The target was a carboxymuconolactone decarboxylase-like domain-containing protein from an unclassified Sphingomonas: MYRYLDRGVGRLDEPERFLLTAMRTWVGAARAGRCCCHALHAGFARRGIAEALPDFNMLMATLDQESLGQVRFGSAGSARTTDDEARLLALFATAQEGPIGRLKRVAAGLVAEDAVARLAQAADFVATAMTDTKVQRP

The starting design was a 66-residue minibinder: MSALEWWLEFVRRNPDDPIVREAKREFKASGFPDSLEEFAIFMSGYYESRLNLRFLGEDDEEEAAQ

Predicted starting complex, target first:
């Protein structure tokens, strides 16, 4: 959580920058009334994680519909993250590390009680796909 | 159940849904690979953006301008 309190985008590693860009792109598409998965597909496919797009979309839709408060996103190219972007990056980081109980506690700070499991599960699927891409060569 | 698995089942079970039919036309123009999995991926964003998803939506943009 405190890792993201320094709001400079340049301090994020590549997976974190990818996720931030993906969230901002999703919001831009949603506001334009365009298919969010179409807007994101090239980036997810290039990373080999297009199969995670439905779960990323579920995460963003859950935030849109069930968030406890206002969720603010910076414009594309903004040099600083918002507090809400930082909390979401922390959610993804927690999903990557586990355990599920900690992930659900972070999610409980973001969405209504009856949406916590849905948000946590979506974050878990996205984080798993991002981690497994580099080692996924059966 | 992942959201991908949910959307795969949804499009399989609801081929006649008006939004699914509309999405098939847009999907063919999208450049997505032509597979059921890719259509389910496309659908997951398309369906919700048409019905339920509003980060500030078009009405919020117009309301804010008033």
């Amino acid at each position: 959580m405190y890792r993201y309190l320094d709001r400079g985008v340049g301090r994020l590693d590549e997976p974190e920058r990818f996720l931030l860009t993906a969230m901002r792109t999703w919001v831009g598409a949603a506001r334009a009334g365009r298919c969010c998965c179409h807007a994101l597909h090239a980036g997810f496919a290039r990373r080999g994680i297009a199969e995670a797009l439905p779960d990323f979309n579920m995460l963003m839709a859950t935030l849109d519909q069930e968030s406890l408060g206002q969720v603010r996103f910076g414009s594309a190219g903004s040099a600083r993250t918002t507090d809400d972007e930082a909390r979401l990056l922390a959610l993804f980081a927690t999903a990557q590390e586990g355990p599920i109980g900690r992930l659900k506690r972070v999610a409980a700070g973001l969405v209504a009680e009856d949406a916590v499991a849905r948000l946590a599960q979506a974050a878990d699927f996205v984080a798993t796909a991002m981690t497994d891409t580099k080692v996924q060569r059966p | 159940m992942s959201a991908l698995e949910w959307w795969l089942e949804f499009v399989r079970r609801n081929p006649d849904d008006p939004i699914v039919r509309e999405a098939k036309r847009e999907f063919k123009a999208s450049g997505f690979p032509d597979s059921l999995e890719e259509f389910a991926i496309f659908m997951s964003g398309y369906y919700e953006s048409r019905l339920n998803l509003r980060f500030l939506g078009e009405d919020d943009e117009e309301e804010a301008a008033q």

The binder's first and third helices lay against the target around P54 and D55, its F32 and E38 met the target's H41, and a later loop ran past the target's W26 and D64. All structures and binding effects described here were computed, so however plausible, they remain predictions.

The first step was S2N+A3D. The binder's S2 had rested on the target's F125, while A3 lay against P54 and D55, with a backbone hydrogen bond to D55. Introduced into the binder, the pair gave a predicted affinity that was severely compromised. No reliable pose emerged. An aspartate beside the target's D55 probably brought repulsion, although S2N may have shared the blame.

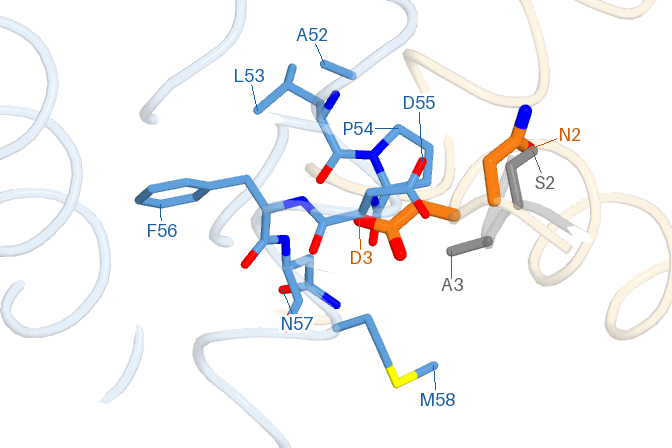
S2N+A3D near the target's P54, D55 and M58, with old side chains in gray, new ones in orange and target residues in blue. Each close-up shows one of several predicted models, with close polar atoms joined by dashes; the text counts only contacts that most of the models share.

Next came D59S+E63A, replacing two acidic binder residues that had no lasting hold on the target. Following these swaps, the modelled complex was more stable, and both were kept. S59 still found no regular partner, A63 only grazed the target's R72, and the binder's F42 and Y46 lost their packing on C35. The contacts did not explain the gain, though shedding negative charge may have helped.

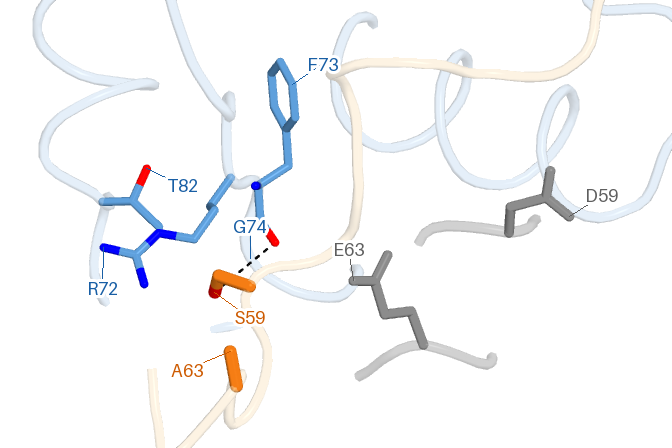
D59S+E63A, shown with the target's R72, F73, G74 and T82.

In A3E+F55Y, the alanine had touched the target's P54, D55 and M58. The phenylalanine had lain along D64, Q65, S67, G69 and Q70, its backbone bonded to D64 and V71. With these swaps introduced, the computed affinity fell sharply. The binder could not be placed with confidence, and an acid at position 3, next to the target's D55, was again a suspect.

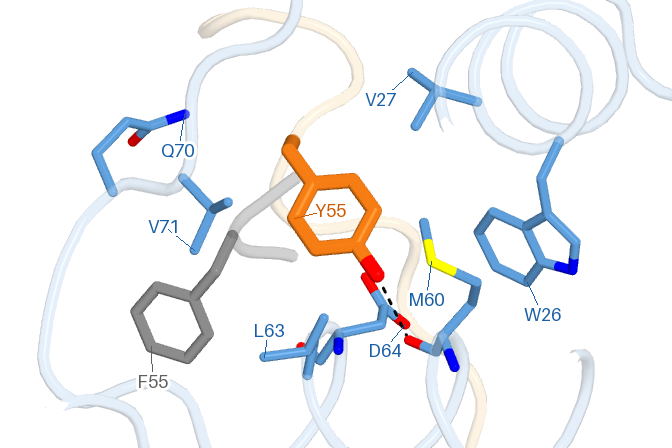
F55Y, shown with the target's W26, L63, D64 and V71.

E38H+F55Y combined the same tyrosine swap with replacement of a glutamate that hydrogen-bonded to the target's H41. Relative to the best design so far, this made the predicted interaction weaker. H38 of the binder merely brushed H41, and its E37 came close to the target's like-charged E51. Y55 kept most of the phenylalanine's contacts, apart from Q70, suggesting that A3E had caused the previous loss of pose.

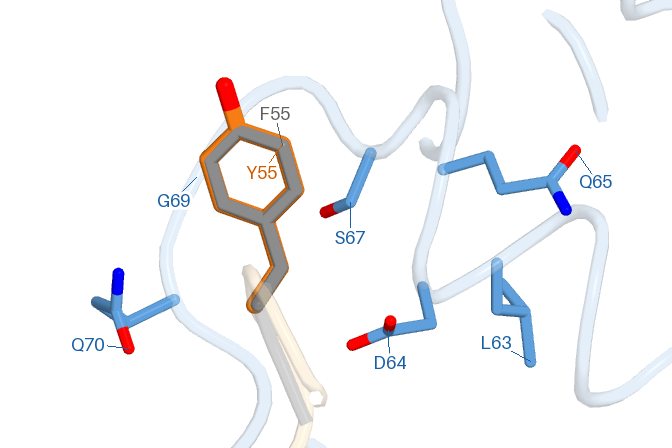
F55Y beside the target's D64, Q65, S67, G69 and Q70.

G45Q+R54M altered a third-helix glycine that skimmed the target's C35, C36, C37 and N57, and an arginine hydrogen-bonded to D64 and the Q65 backbone. The expected affinity was badly compromised. Q45 packed on C36, C37 and N57 and bonded to the latter two, while M54 kept D64 but lost the Q65 bond. The added contacts may have reflected crowding where only glycine fitted comfortably.

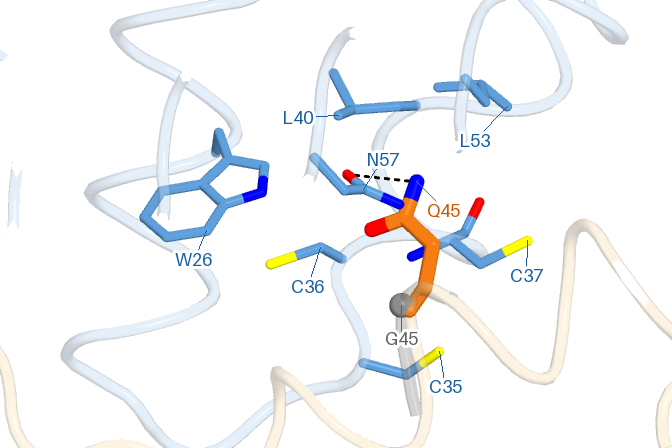
G45Q among the target's C35, C36, C37 and N57.

S2R+L56P changed the serine on the target's F125 and a leucine nestled among W26, V27, M60, L63, D64, V71 and F73. The modelled complex became less stable. R2 formed a salt bridge with the target's D55, but P56 touched only D64 and V71. Proline has a short reach and no amide hydrogen, and the lost hydrophobic packing and backbone bond to D64 probably outweighed the new bridge.

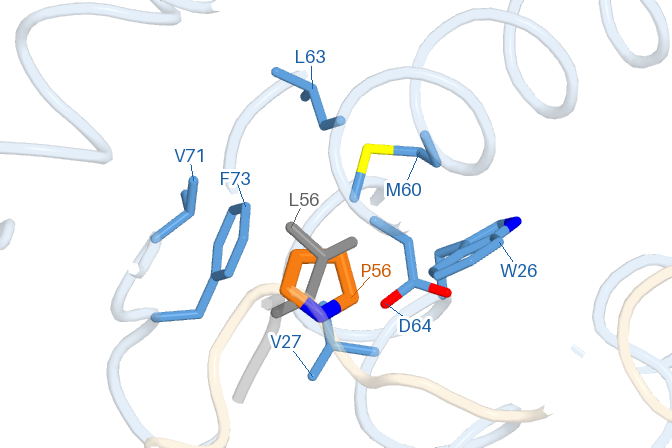
L56P, shown with the target's W26, V27, M60, L63, V71 and F73.

In F32N+G57Y, the phenylalanine had covered the target's H38 and H41, and the glycine had paired with the V71 backbone. With both swaps in place, predicted affinity fell. Y57 added packing on the target's Q70, V71 and R72 and a backbone bond to F73, but N32 made no persistent contact. Uncovering the histidines seemed the likelier cost.

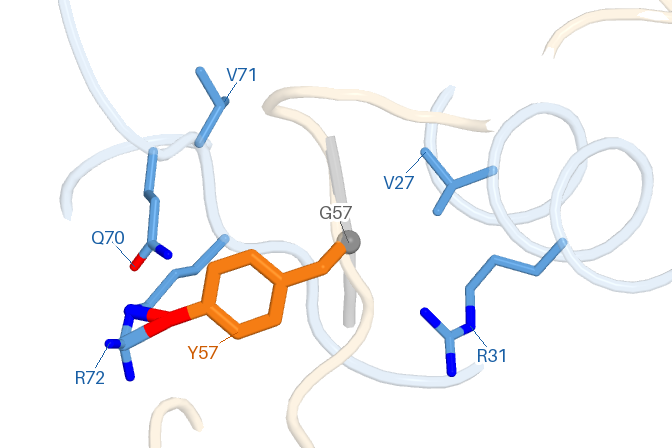
G57Y near the target's Q70, V71 and R72.

D60K+E61L replaced two more binder acids, the first just reaching the target's F73 and the second without a regular partner. Relative to the best design so far, the computed interaction was stronger, and the pair was carried forward. The pose shifted. L61 settled among the target's W26, L63, D64, V71 and F73, much where L56 had been. K60 bonded through its backbone to D64 and V71, and the binder's S59 and E62 gained bonds to D64 and V71 respectively. Leucine plausibly suited this nonpolar pocket, and lysine the acidic neighbor, though their contributions were not separated.

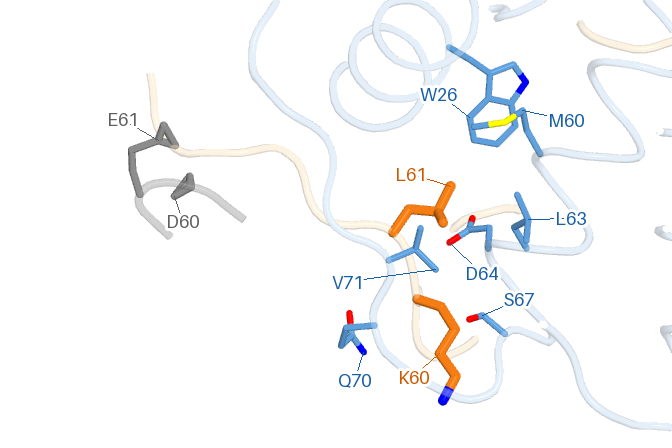
D60K+E61L, shown with the target's W26, L63, D64, S67 and V71.

The following step, G45V+Y46F, changed two binder residues lightly touching the target's C35, the glycine also skimming C37. These swaps gave a greatly reduced predicted affinity. V45 pressed on the target's C36, C37 and N57, and F46 drifted out of contact. As with glutamine, a side chain at position 45 may have wedged the helix against the target.

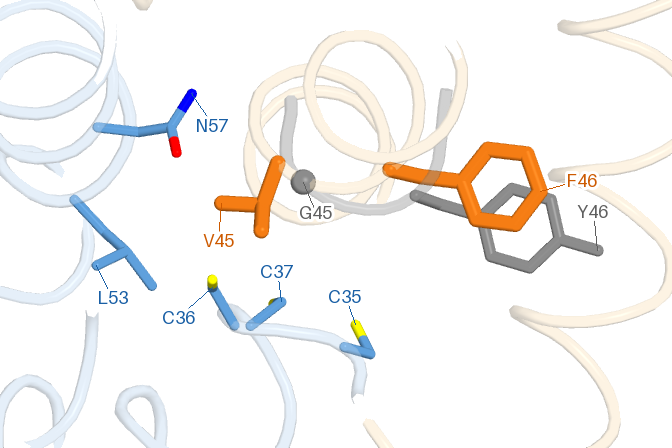
G45V+Y46F near the target's C35, C36, C37 and N57.

E38D+Q66R involved the glutamate bonded to the target's H41 and a terminal glutamine at the edge of S75. Following the change, the modelled complex was far less stable. Neither new residue held a contact. Aspartate, one carbon shorter, probably could not reach H41, although that alone hardly explained so large a drop.

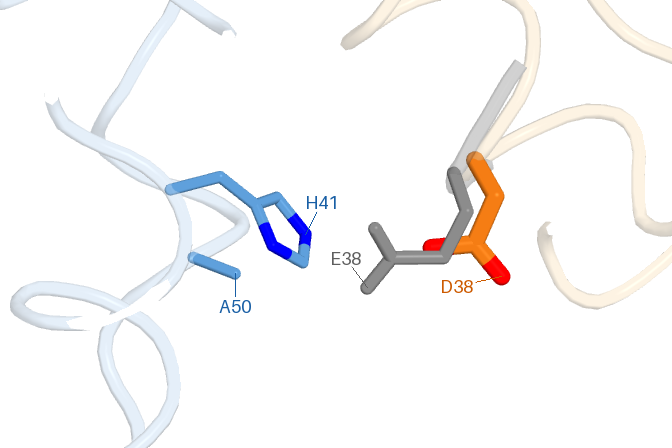
E38D, shown with the target's H41 and A50.

F32M+E38G changed both the binder's ring on the target's H38 and H41 and its hydrogen bond to H41. The expected affinity declined. M32 still covered both histidines, and the binder's S30 and P33 gained contacts with them, but G38 touched nothing consistently. The extra packing apparently did not replace the glutamate's bond.

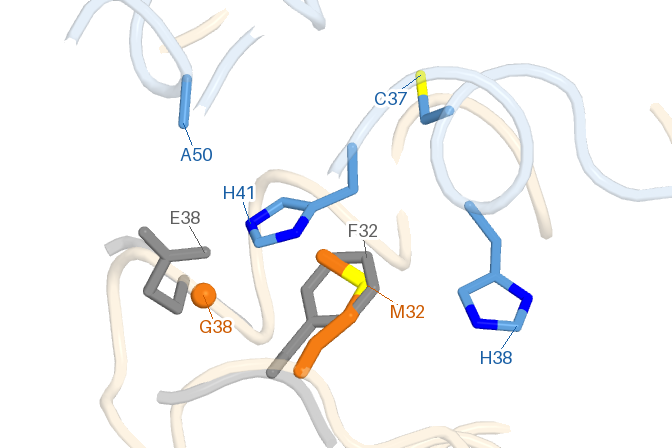
F32M+E38G near the target's C37, H38 and H41.

In I41L+R54S, the isoleucine had sat against the target's A50, L53 and P54, and the arginine now rested on A30. The swaps made the predicted interaction much weaker. With no dependable pose, the cause was uncertain, but leucine's different branching may have fitted this patch poorly.

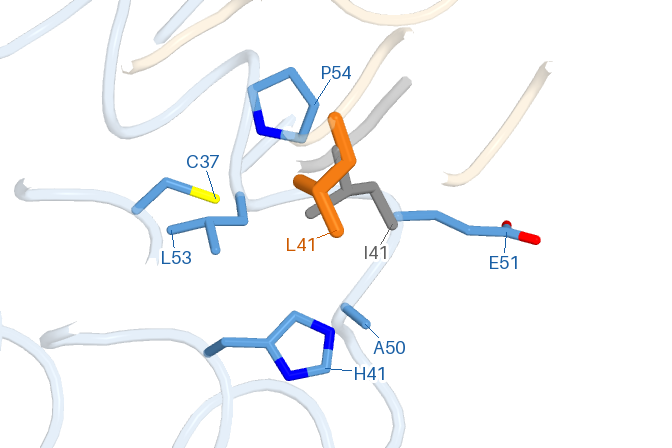
I41L, shown with the target's A50, E51, L53 and P54.

L4F+A64E replaced a leucine lying on the target's E51 and P54 and an alanine that touched G74 and paired with the F73 backbone. Computed affinity improved, and both swaps were retained. F4 kept the packing and added a backbone bond to the target's D55, while the binder's E64 preserved its contacts and formed a salt bridge with R72. A broader ring against proline and a well-placed opposite charge could each have helped.

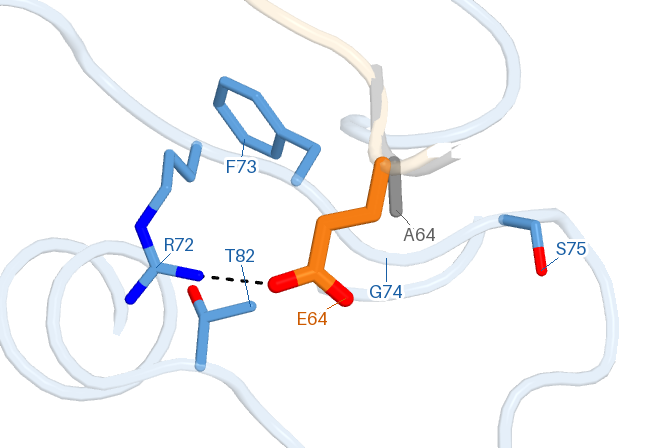
A64E beside the target's R72, F73, G74 and S75.

M1A+E38T altered the binder's first residue, whose backbone bonded to the target's Q121, and the glutamate at H41. The modelled complex was less stable afterward. A1 and T38 only grazed their former partners, and the binder's F4 lost its bond to D55. Threonine was probably too short to stand in for glutamate, though the loosened N terminus may also have mattered.

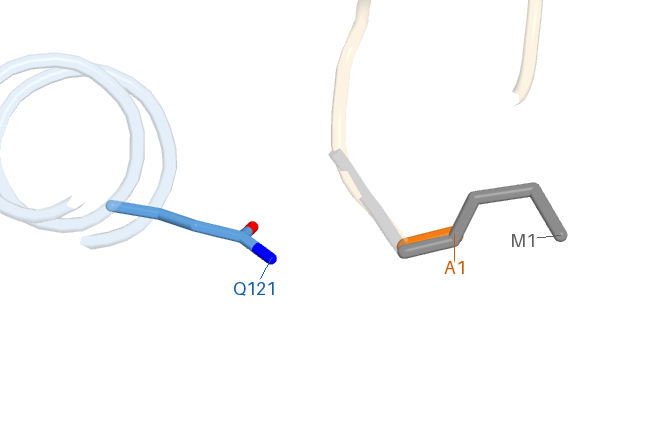
M1A near the target's Q121.

A3G+E48D shortened the alanine on the target's P54 and D55 and a glutamate in faint contact with N57 and A61. With these swaps introduced, predicted affinity dropped. D48 gained a hydrogen bond to the target's N57, but G3 kept only its backbone bond, and F4 lost its own to D55. Removing the methyl group likely cost both packing and helix stability.

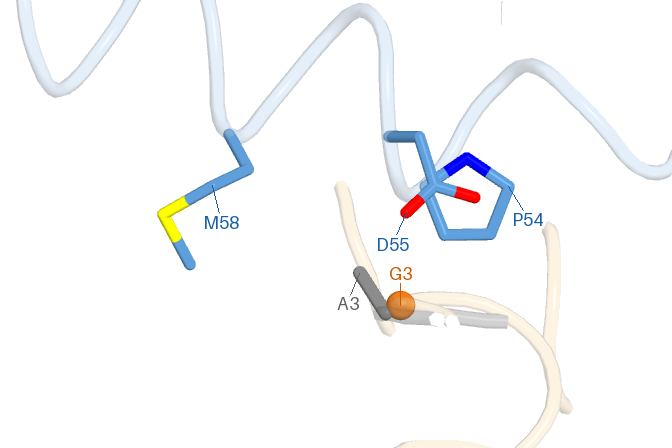
A3G, shown with the target's P54, D55 and M58.

In I41L+E58D, the isoleucine had packed on the target's A50, E51, L53 and P54, while the glutamate scarcely reached D64. Relative to the best design so far, the computed interaction was far weaker. D58 remained marginal, L41 touched only A50 and P54, and F4 again lost its bond to D55. This second setback with leucine suggested that isoleucine's shape mattered.

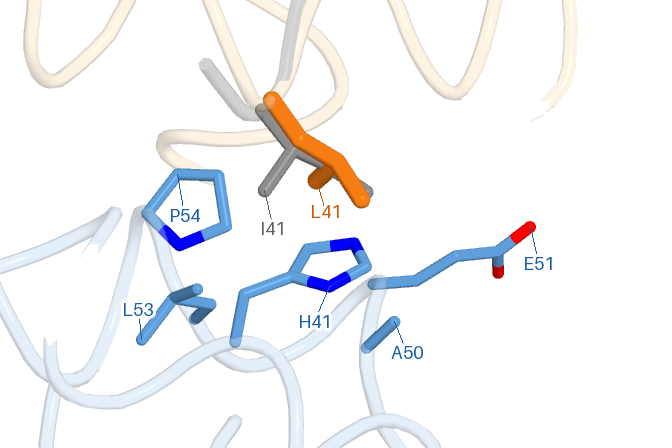
I41L among the target's H41, A50, L53 and P54.

The best design overall carried L4F+D59S+D60K+E61L+E63A+A64E. It had a confidently modelled interface and was predicted to bind far better than the start: MSAFEWWLEFVRRNPDDPIVREAKREFKASGFPDSLEEFAIFMSGYYESRLNLRFLGESKLEAEAQ

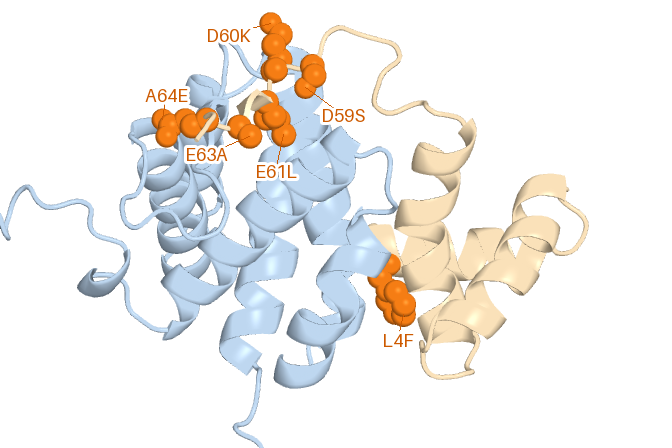
The final complex, with the target in pale blue, the binder in pale orange and side chains differing from the start as orange spheres.

The predictions favored a binder that fitted closely around the target's P54, with alanine at position 3, a large nonpolar residue such as phenylalanine at 4, and isoleucine at 41. They also favored phenylalanine at 32 and glutamate at 38 to engage the target's histidines. In the binder's tail, the preferred arrangement placed S59 and K60 beside the target's D64, L61 in the W26 pocket, backbone pairing along V71 and F73, and E64 opposite R72.

The swaps to avoid, by the same predictions, were acids at position 3, bulk at G45, leucine at 41, replacements for E38, and proline in place of a leucine filling the pocket. Because every swap was tried with a partner, these assignments remained inferences, firmest where different pairings agreed.